# Changing a nanobody against a bacterial phosphoribosyltransferase

The target was a predicted bacterial phosphoribosyltransferase: MSWKRSARGDFQRAETVRLPYTDRTEAGRVLAERLVPLDLAGAAVLALPRGGVPVGYEVARRLGSRLDVLVTRKIGYPPQPELGVGAIAEGGSPVFDGALLARLGLREDDLADTVAAERAELDRRVAAYRGGRPLPEVAGRAVIVVDDGLATGGTARAAVRAMRERGPSRLVLAVPVGAAETVHALEAEVDDIVVPAAPWEFRAVGQWYRDFEQLTDADVRAWLERAARGTDGGPGGGPGGGAGGGPDGAADGGGGPV

The starting nanobody was: EVQLVESGGGLVQPGGSLRLSCAASGRTDLVYRMGWYRQAPGKGRELVAGISVGTGYTGYADSVKGRFTISRDNAKNTLYLQMNSLRPEDTAVYYCAFLLYPSRVYTESSYDYWGQGTLVTVSS

The predicted pose of the binder on its target:
């Protein structure tokens, strides 16, 4: 059930989702069940690292889909880098919050050095997670972009715009929890938005998880390896054990403020 | 830092109207969300209405939908709450609150700054 179908601008959704989630694994299972009715057979599941990856694993496993990452980076306001004024996703152009830039007295050109630095880090992460594998082919396919939550939504917006440019037959944004205003703003950017919980009082993604530990690059690789073994082993492959750096729920790059 | 001053509270009969104002000063260029809360005697503080700066998206508690309207004046950095068809159960101290920047990490606070409050009494 999406926010759009069940909500009319109130502070609580009329649904059965229990908050906080225990961890990203539970959240991913809840999210996956909400995606089943969309009949997204053959979809590519693209998780926004790092926090989106355990969520995307559960979605891909439930749907019998392949899991990969779609790397994104926040473009921070230089005097206050935790404040996101834009974002970039692999395969896409930078996306800026024009209204925020205007309030700060900035032009996009003022951010050129920051964008270059974030592009370099984006490229490093692509290499680290995919090891030379290309981004999955999405033209003509359904694509499900997954993260662990939506706070201000900058990285999600960059991701869905980059994917739209590649010609998917259907573009879905799916997160277990998102700020109501951000969910509303992103509805127009995708064909479907699936958000089991959209609370109005939204301070940080991590507040909606009991366990929200930071993930490492090794954790991301371990989750991707588990997904690949399950895919090679046929439908419904379970989570594997024993990869170094194990998939513990940790907040890094999770859908906090841009 | 941001300073918030509420005004417009008072005594009103059931069915009447009041308009609350919240004047903001200080560094407001990074405000993400604004809201009105209320606290009735013997109750916890509850969110009444909210508005998002970037999108203009508004939300209301079920108890006030159709009767209360939140709005803002961008030029004056002022938040308003128009309260119509007031009922005795709307009696409370009303607070405005601003969220300047949500953090990535978990926090127990919903908003960064609060006003001092303005009393609304609805009595026949």
């Amino acid at each position: 059930m999406s926010w759009k179908r069940s909500a009319r601008g109130d502070f609580q959704r009329a649904e059965t989702v229990r908050l906080p989630y225990t961890d990203r694994t539970e959240a991913g299972r809840v999210l996956a069940e909400r995606l089943v009715p969309l009949d997204l057979a053959g979809a590519a599941v693209l998780a926004l690292p790092r926090g989106g990856v355990p969520v995307g694993y559960e979605v891909a496993r439930r749907l019998g889909s392949r899991l990969d990452v779609l790397v994104t980076r926040k473009i921070g306001y230089p005097p206050q880098p935790e404040l996101g004024v834009g974002a970039i996703a692999e395969g896409g152009s930078p996306v800026f919050d024009g209204a925020l830039l205007a309030r700060l007295g900035l032009r996009e050109d003022d951010l050129a050095d920051t964008v270059a630095a974030e592009r370099a880090e984006l490229d490093r992460r692509v290499a680290a997670y995919r090891g030379g594998r290309p981004l999955p082919e999405v033209a003509g396919r359904a694509v499900i972009v997954v993260d662990d939550g939506l706070a201000t939504g900058g990285t999600a917006r960059a991701a869905v715009r980059a994917m739209r440019e590649r010609g998917p037959s259907r573009l879905v944004l799916a997160v277990p929890v998102g700020a109501a205003e951000t969910v509303h703003a992103l509805e127009a950017e995708v064909d479907d938005i699936v958000v089991p919980a959209a609370p109005w009082e939204f301070r940080a993604v991590g507040q909606w998880y009991r366990d929200f530990e930071q993930l490492t690059d090794a954790d991301v690789r371990a989750w991707l390896e588990r997904a690949a073994r399950g895919t090679d082993g046929g439908p419904g492959g379970g989570p594997g054990g024993g990869a170094g750096g194990g998939p513990d729920g940790a907040a890094d790059g999770g859908g906090g403020p841009v | 830092e941001v300073q918030l001053v509420e005004s417009g509270g008072g005594l009103v009969q059931p069915g009447g109207s009041l308009r609350l104002s919240c004047a903001a000063s200080g560094r407001t260029d990074l405000v993400y969300r604004m809201g009105w809360y209320r606290q009735a005697p013997g109750k916890g503080r509850e969110l009444v209405a909210g508005i998002s700066v970037g999108t203009g998206y508004t939300g209301y508690a079920d108890s006030v939908k159709g009767r209360f309207t939140i709005s803002r004046d961008n030029a004056k950095n002022t938040l308003y709450l128009q309260m119509n068809s007031l009922r005795p159960e709307d009696t409370a101290v009303y607070y405005c609150a601003f969220l300047l920047y949500p953090s990535r990490v978990y926090t127990e606070s919903s908003y960064d700054y609060w006003g001092q409050g303005t009393l609304v009494t609805v009595s026949s």

Every structure and binding outcome here was computed, and nothing was measured.

## Y32→R

We begin in CDR1 with Y32→R, which replaced a tyrosine resting against target T152. The mutant was predicted to bind far more weakly than the starting design, our baseline. It had no reliable pose, so the reason remained a guess: a long, charged side chain may have fitted poorly, even with the target's acidic E181 nearby.

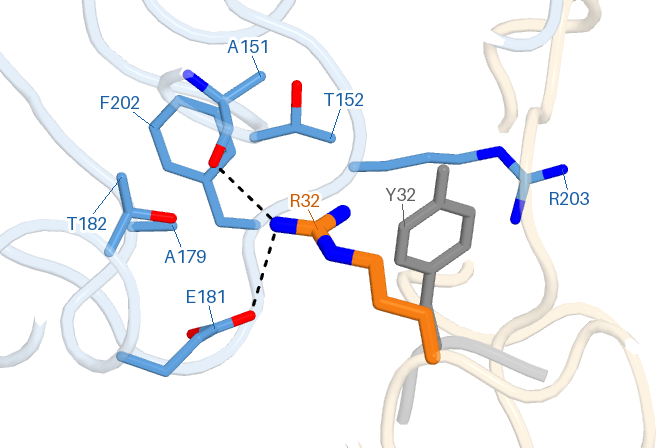
Y32→R near target T152 and E181, with the old side chain gray, the new one orange and target residues blue. Throughout, dashed lines are the polar contacts of just the one model drawn; a bond that most other predictions lack is treated as absent in the text.

## S103→P + S109→I

Now to CDR3, for S103→P + S109→I. Binder S103 had only grazed target R203, A204 and P257, and S109 had no lasting contact. The pair underperformed badly in silico and could not be placed with confidence. Proline restricts the backbone and removes its hydrogen-bond donor, which might have disturbed the loop, but the isoleucine could also have contributed.

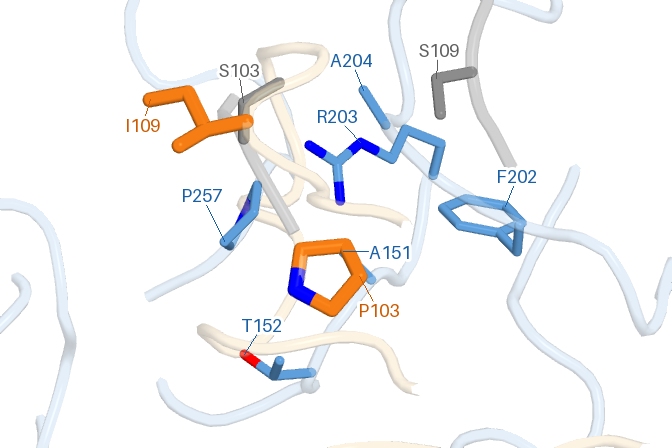
S103→P + S109→I laid onto the baseline pose, near target R203, A204 and P257.

## G59→L + Y101→F

G59→L + Y101→F spanned two loops. In CDR2, G59 had brushed target G9, F11 and W200, while Y101 in CDR3 lay against target L83 and P257. Together the changes were predicted to weaken binding greatly. No dependable complex emerged, so crowding by the leucine and loss of the tyrosine hydroxyl both remained possible causes.

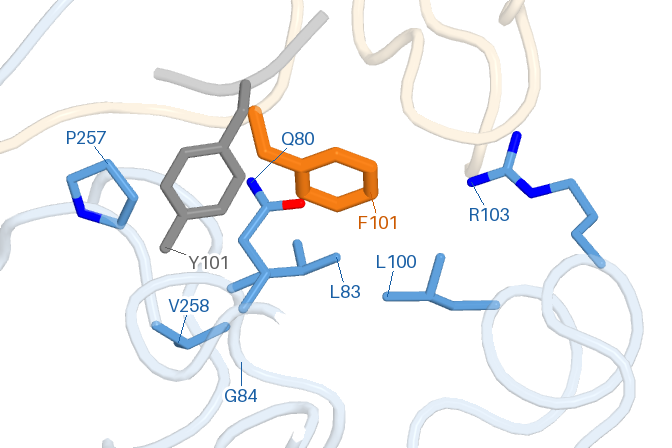
Y101→F laid onto the baseline pose, near target L83, R103 and P257.

## P102→T

What about the neighboring proline? P102→T replaced a CDR3 residue nestled against target T152, R203 and P257. This mutant underperformed the baseline by a wide margin in silico, and its pose was uncertain. The proline ring probably supplied both a compact nonpolar surface and a fixed bend that threonine could not reproduce.

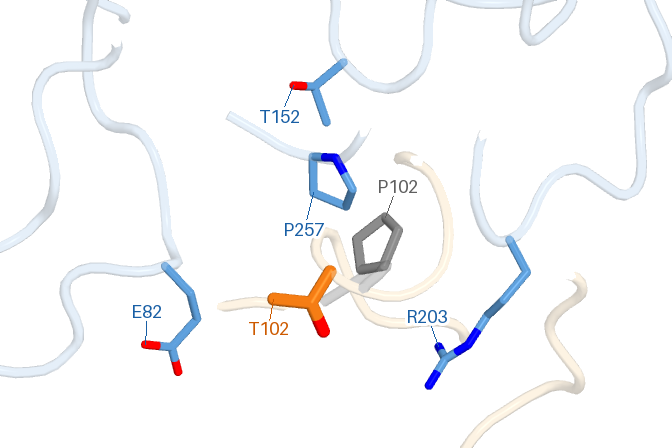
P102→T laid onto the baseline pose, among target T152, R203 and P257.

## S103→K

S103→K put a long, positive side chain where the binder's serine had skimmed target R203, A204 and P257. The mutant was predicted to bind more weakly. Yet the lysine formed a salt bridge with target E82, its backbone hydrogen-bonded to those of target R203 and V205, and binder Y32 gained a hydrogen bond to target E181. These attractive contacts did not explain the result.

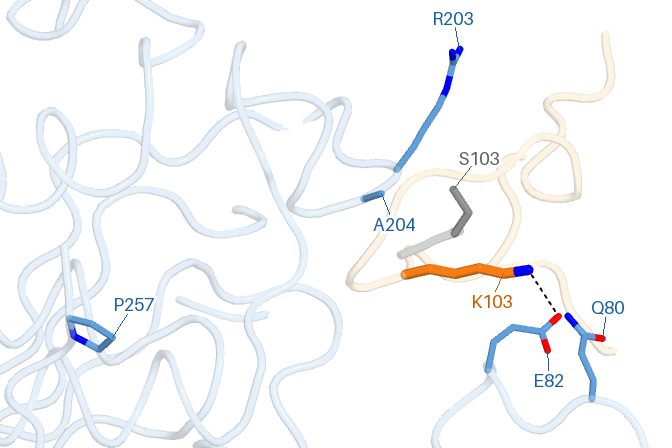
S103→K with target E82, R203 and A204.

## S103→F

S103→F gave the same lightly engaged serine an aromatic replacement. In silico, it underperformed the baseline. The ring leaned on target E82 and L83, and the backbone bonded to that of target R203. With lysine and phenylalanine both adding contacts to no benefit, one inference was that this turn of CDR3 preferred a small residue.

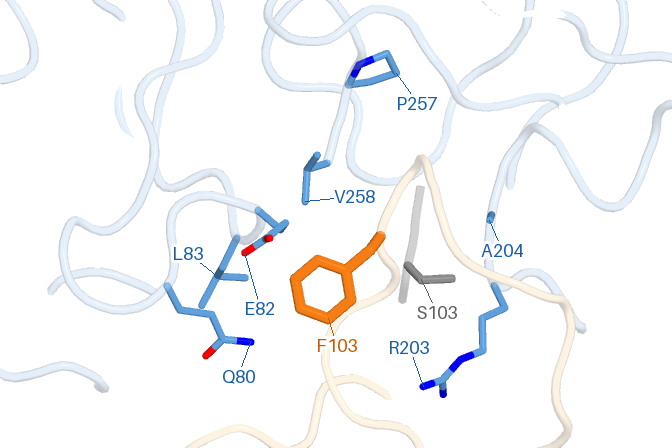
S103→F with target E82, L83 and R203.

## Y32→N

Back in CDR1, Y32→N exchanged the ring lying on target T152 for a short amide. The change was predicted to strengthen binding, and this mutant became the baseline. N32 made only glancing contact with target E181, while binder T107 gained contact with target E82. Perhaps a smaller polar residue let the loops settle more comfortably, since its own contacts explained little.

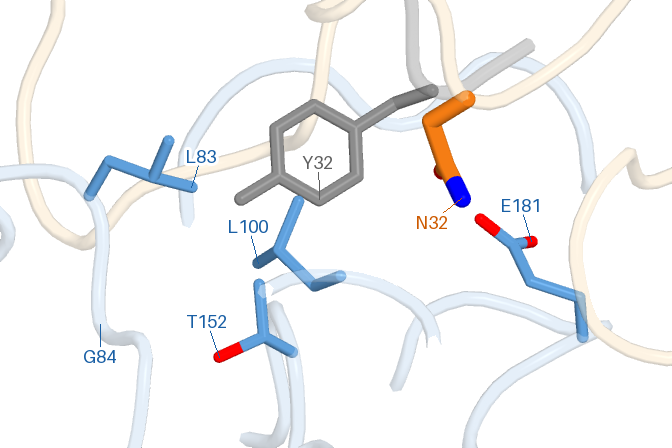
Y32→N with target T152 and E181.

## R33→G

With N32 carried forward, R33→G removed the next side chain altogether. That arginine had pressed against target E181 and W200 and hydrogen-bonded to the backbone of target W200 and F202. Without it, the nanobody was predicted to bind far more weakly and had no trustworthy pose. Arginine likely served as an anchor, and glycine's flexibility may have added to the cost.

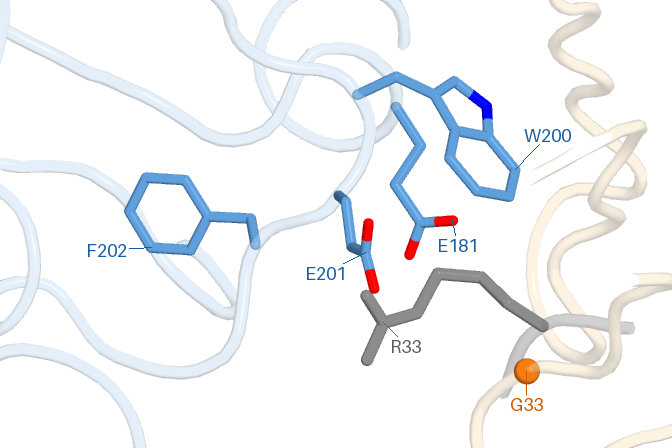
R33→G with target E181, W200 and F202.

## D29→F + D112→Q

D29→F + D112→Q took away two negative charges. D29 in CDR1 had touched target L104, and D112 in CDR3 had formed a salt bridge with target R203. The mutant outperformed the baseline in silico and took its place, so both changes joined N32.

F29 lay against target L104, with a backbone hydrogen bond to target R103, whereas Q112 had no persistent partner. Elsewhere, binder L99 met target E201, binder V105 met target E82, and the backbone of binder Y106 bonded to target R203. In exchange, binder Y101, P102 and S103 lost contacts with target T152, R203 and V205, respectively. Phenylalanine plausibly suited a nonpolar leucine better than aspartate did, but neither change was tested alone, so neither could take the credit.

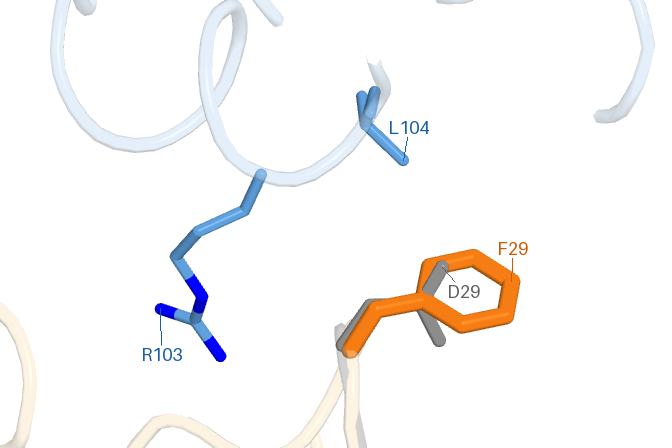
D29→F with target R103 and L104.

## Y106→E

In this baseline, Y106 of CDR3 hydrogen-bonded to target Q80 and held target R203 through both packing and a backbone hydrogen bond. Y106→E placed an acid beside that arginine. The change was predicted to weaken binding sharply.

The glutamate did form a salt bridge with target R203 and touched target A204, but the pose moved. Binder E108 lost its own bridge to that arginine, binder L99 and V105 left target E201 and E82, and binder R104 came close to the like-charged target R24. Binder P102 and S103 regained their contacts with target R203 and V205. The new charge pair seemed to have displaced an existing one, at a cost across the loop.

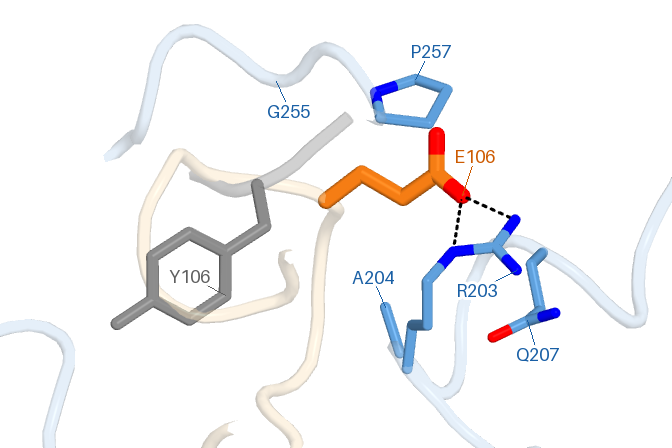
Y106→E near target R203 and A204, with the baseline binder laid onto the new pose.

## N32→L

By now, binder N32 donated or accepted a hydrogen bond at target E181, and N32→L substituted a nonpolar side chain of similar size. The mutant was predicted to bind much more weakly.

Leucine scarcely reached E181, and the nanobody shifted. Binder L30, L47 and P102 picked up contacts with target L104, E201 and P257, respectively. However, binder R33 lost its bond to the target W200 backbone, and binder L99 and P102 parted from target E201 and A151. Taken with tyrosine and arginine, this suggested that position 32 did best when both compact and polar.

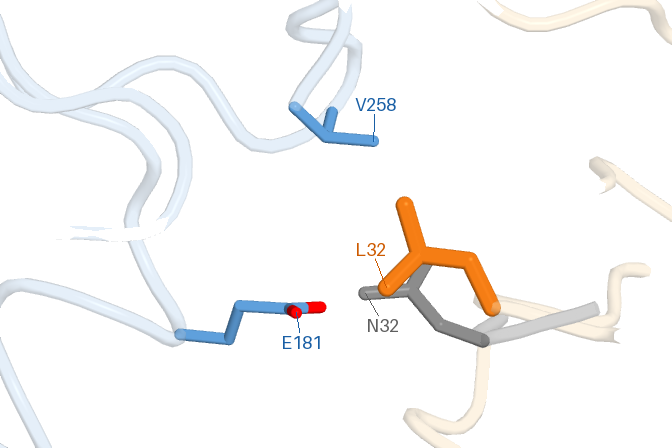
N32→L with target E181 and V258.

## L30→F + Y111→W

L30→F + Y111→W enlarged two contact residues: L30 in CDR1, which sat against target L83, and Y111 in CDR3, which sat against target R203. In silico the pair underperformed heavily, yielding no convincing complex. Either larger ring might have been too bulky for its place, though their effects could not be separated.

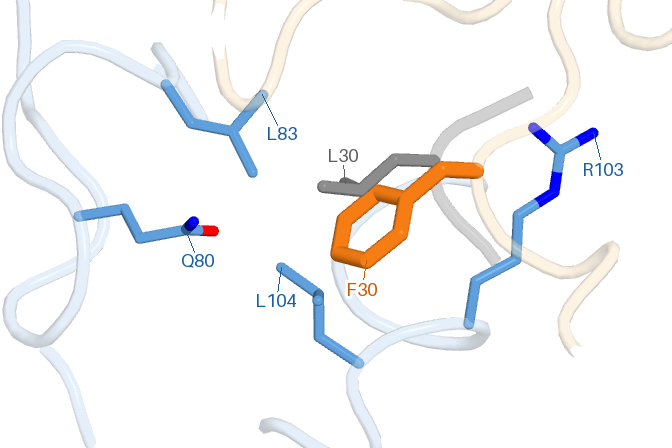
L30→F with target L83, R103 and L104.

## S52→D

Over in CDR2, S52→D changed a small residue tucked against target E181. This mutant was predicted to bind far more weakly than the baseline. There was no reliable pose to inspect, but repulsion between neighboring carboxylates was a reasonable suspect, as was limited room.

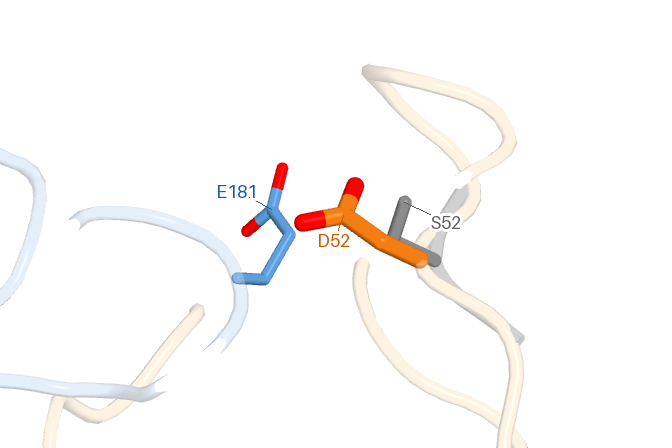
S52→D laid onto the baseline pose, beside target E181.

## V31→D + S52→K

And the opposite charge? V31→D + S52→K put lysine beside target E181, and an acid at a CDR1 position whose backbone had bonded to target R103. The combination was predicted to weaken binding severely, again with no settled pose. Position 52 may have lacked room for either charged residue, although V31→D could have done the damage here.

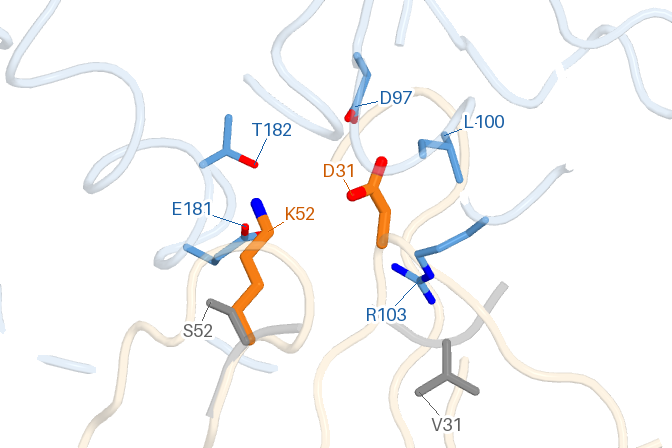
V31→D + S52→K laid onto the baseline pose, near target D97, R103 and E181.

## Y32→N + D29→F + D112→Q and what the target wanted

The best design carried Y32→N + D29→F + D112→Q. It was predicted to bind far more tightly than the starting nanobody, with moderate confidence in its modelled interface.

Its sequence was: EVQLVESGGGLVQPGGSLRLSCAASGRTFLVNRMGWYRQAPGKGRELVAGISVGTGYTGYADSVKGRFTISRDNAKNTLYLQMNSLRPEDTAVYYCAFLLYPSRVYTESSYQYWGQGTLVTVSS

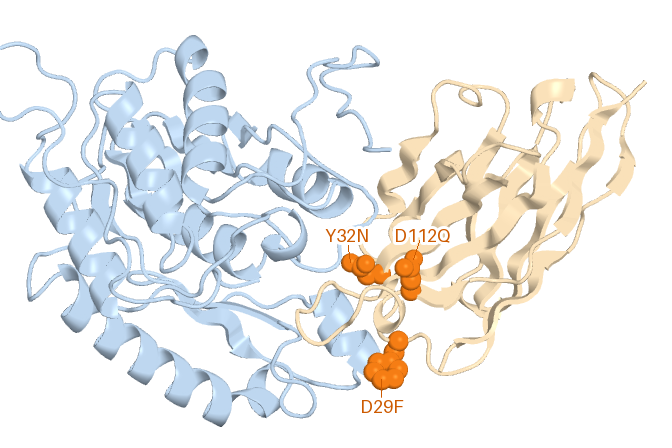
The whole final complex, with the target pale blue, the binder pale orange and the changed side chains as orange spheres.

So what should we take home? In CDR1, the predictions favored nonpolar F29 and L30 against target L104 and L83, with the backbones of binder F29 and V31 bonded to target R103. Facing target E181, they favored small, neutral, polar residues, N32 and S52, with binder Y57 alongside. Binder R33 supplied hydrogen bonds to the backbone of target W200 and F202. Framework Y37 and L47 met target E201 and W200, though neither was varied.

In CDR3, the predictions favored keeping proline at 102 against target A151, T152 and F202, and a small serine at 103. Binder Y101 covered target L83 and L100, while binder L99 and V105 reached target E201 and E82. Target R203 was held by the binder's aromatic Y106 and Y111, acidic E108 and the S103 backbone, and the salt bridge from binder D112 was dispensable in the company of F29.

The predictions argued against stripping away binder R33, replacing P102 with threonine, enlarging S103, making position 32 nonpolar or putting an acid at 52. They also cautioned against adding a charge just because an opposite one lay nearby: binder K103 and E106 each made a salt bridge, and both mutants underperformed in silico.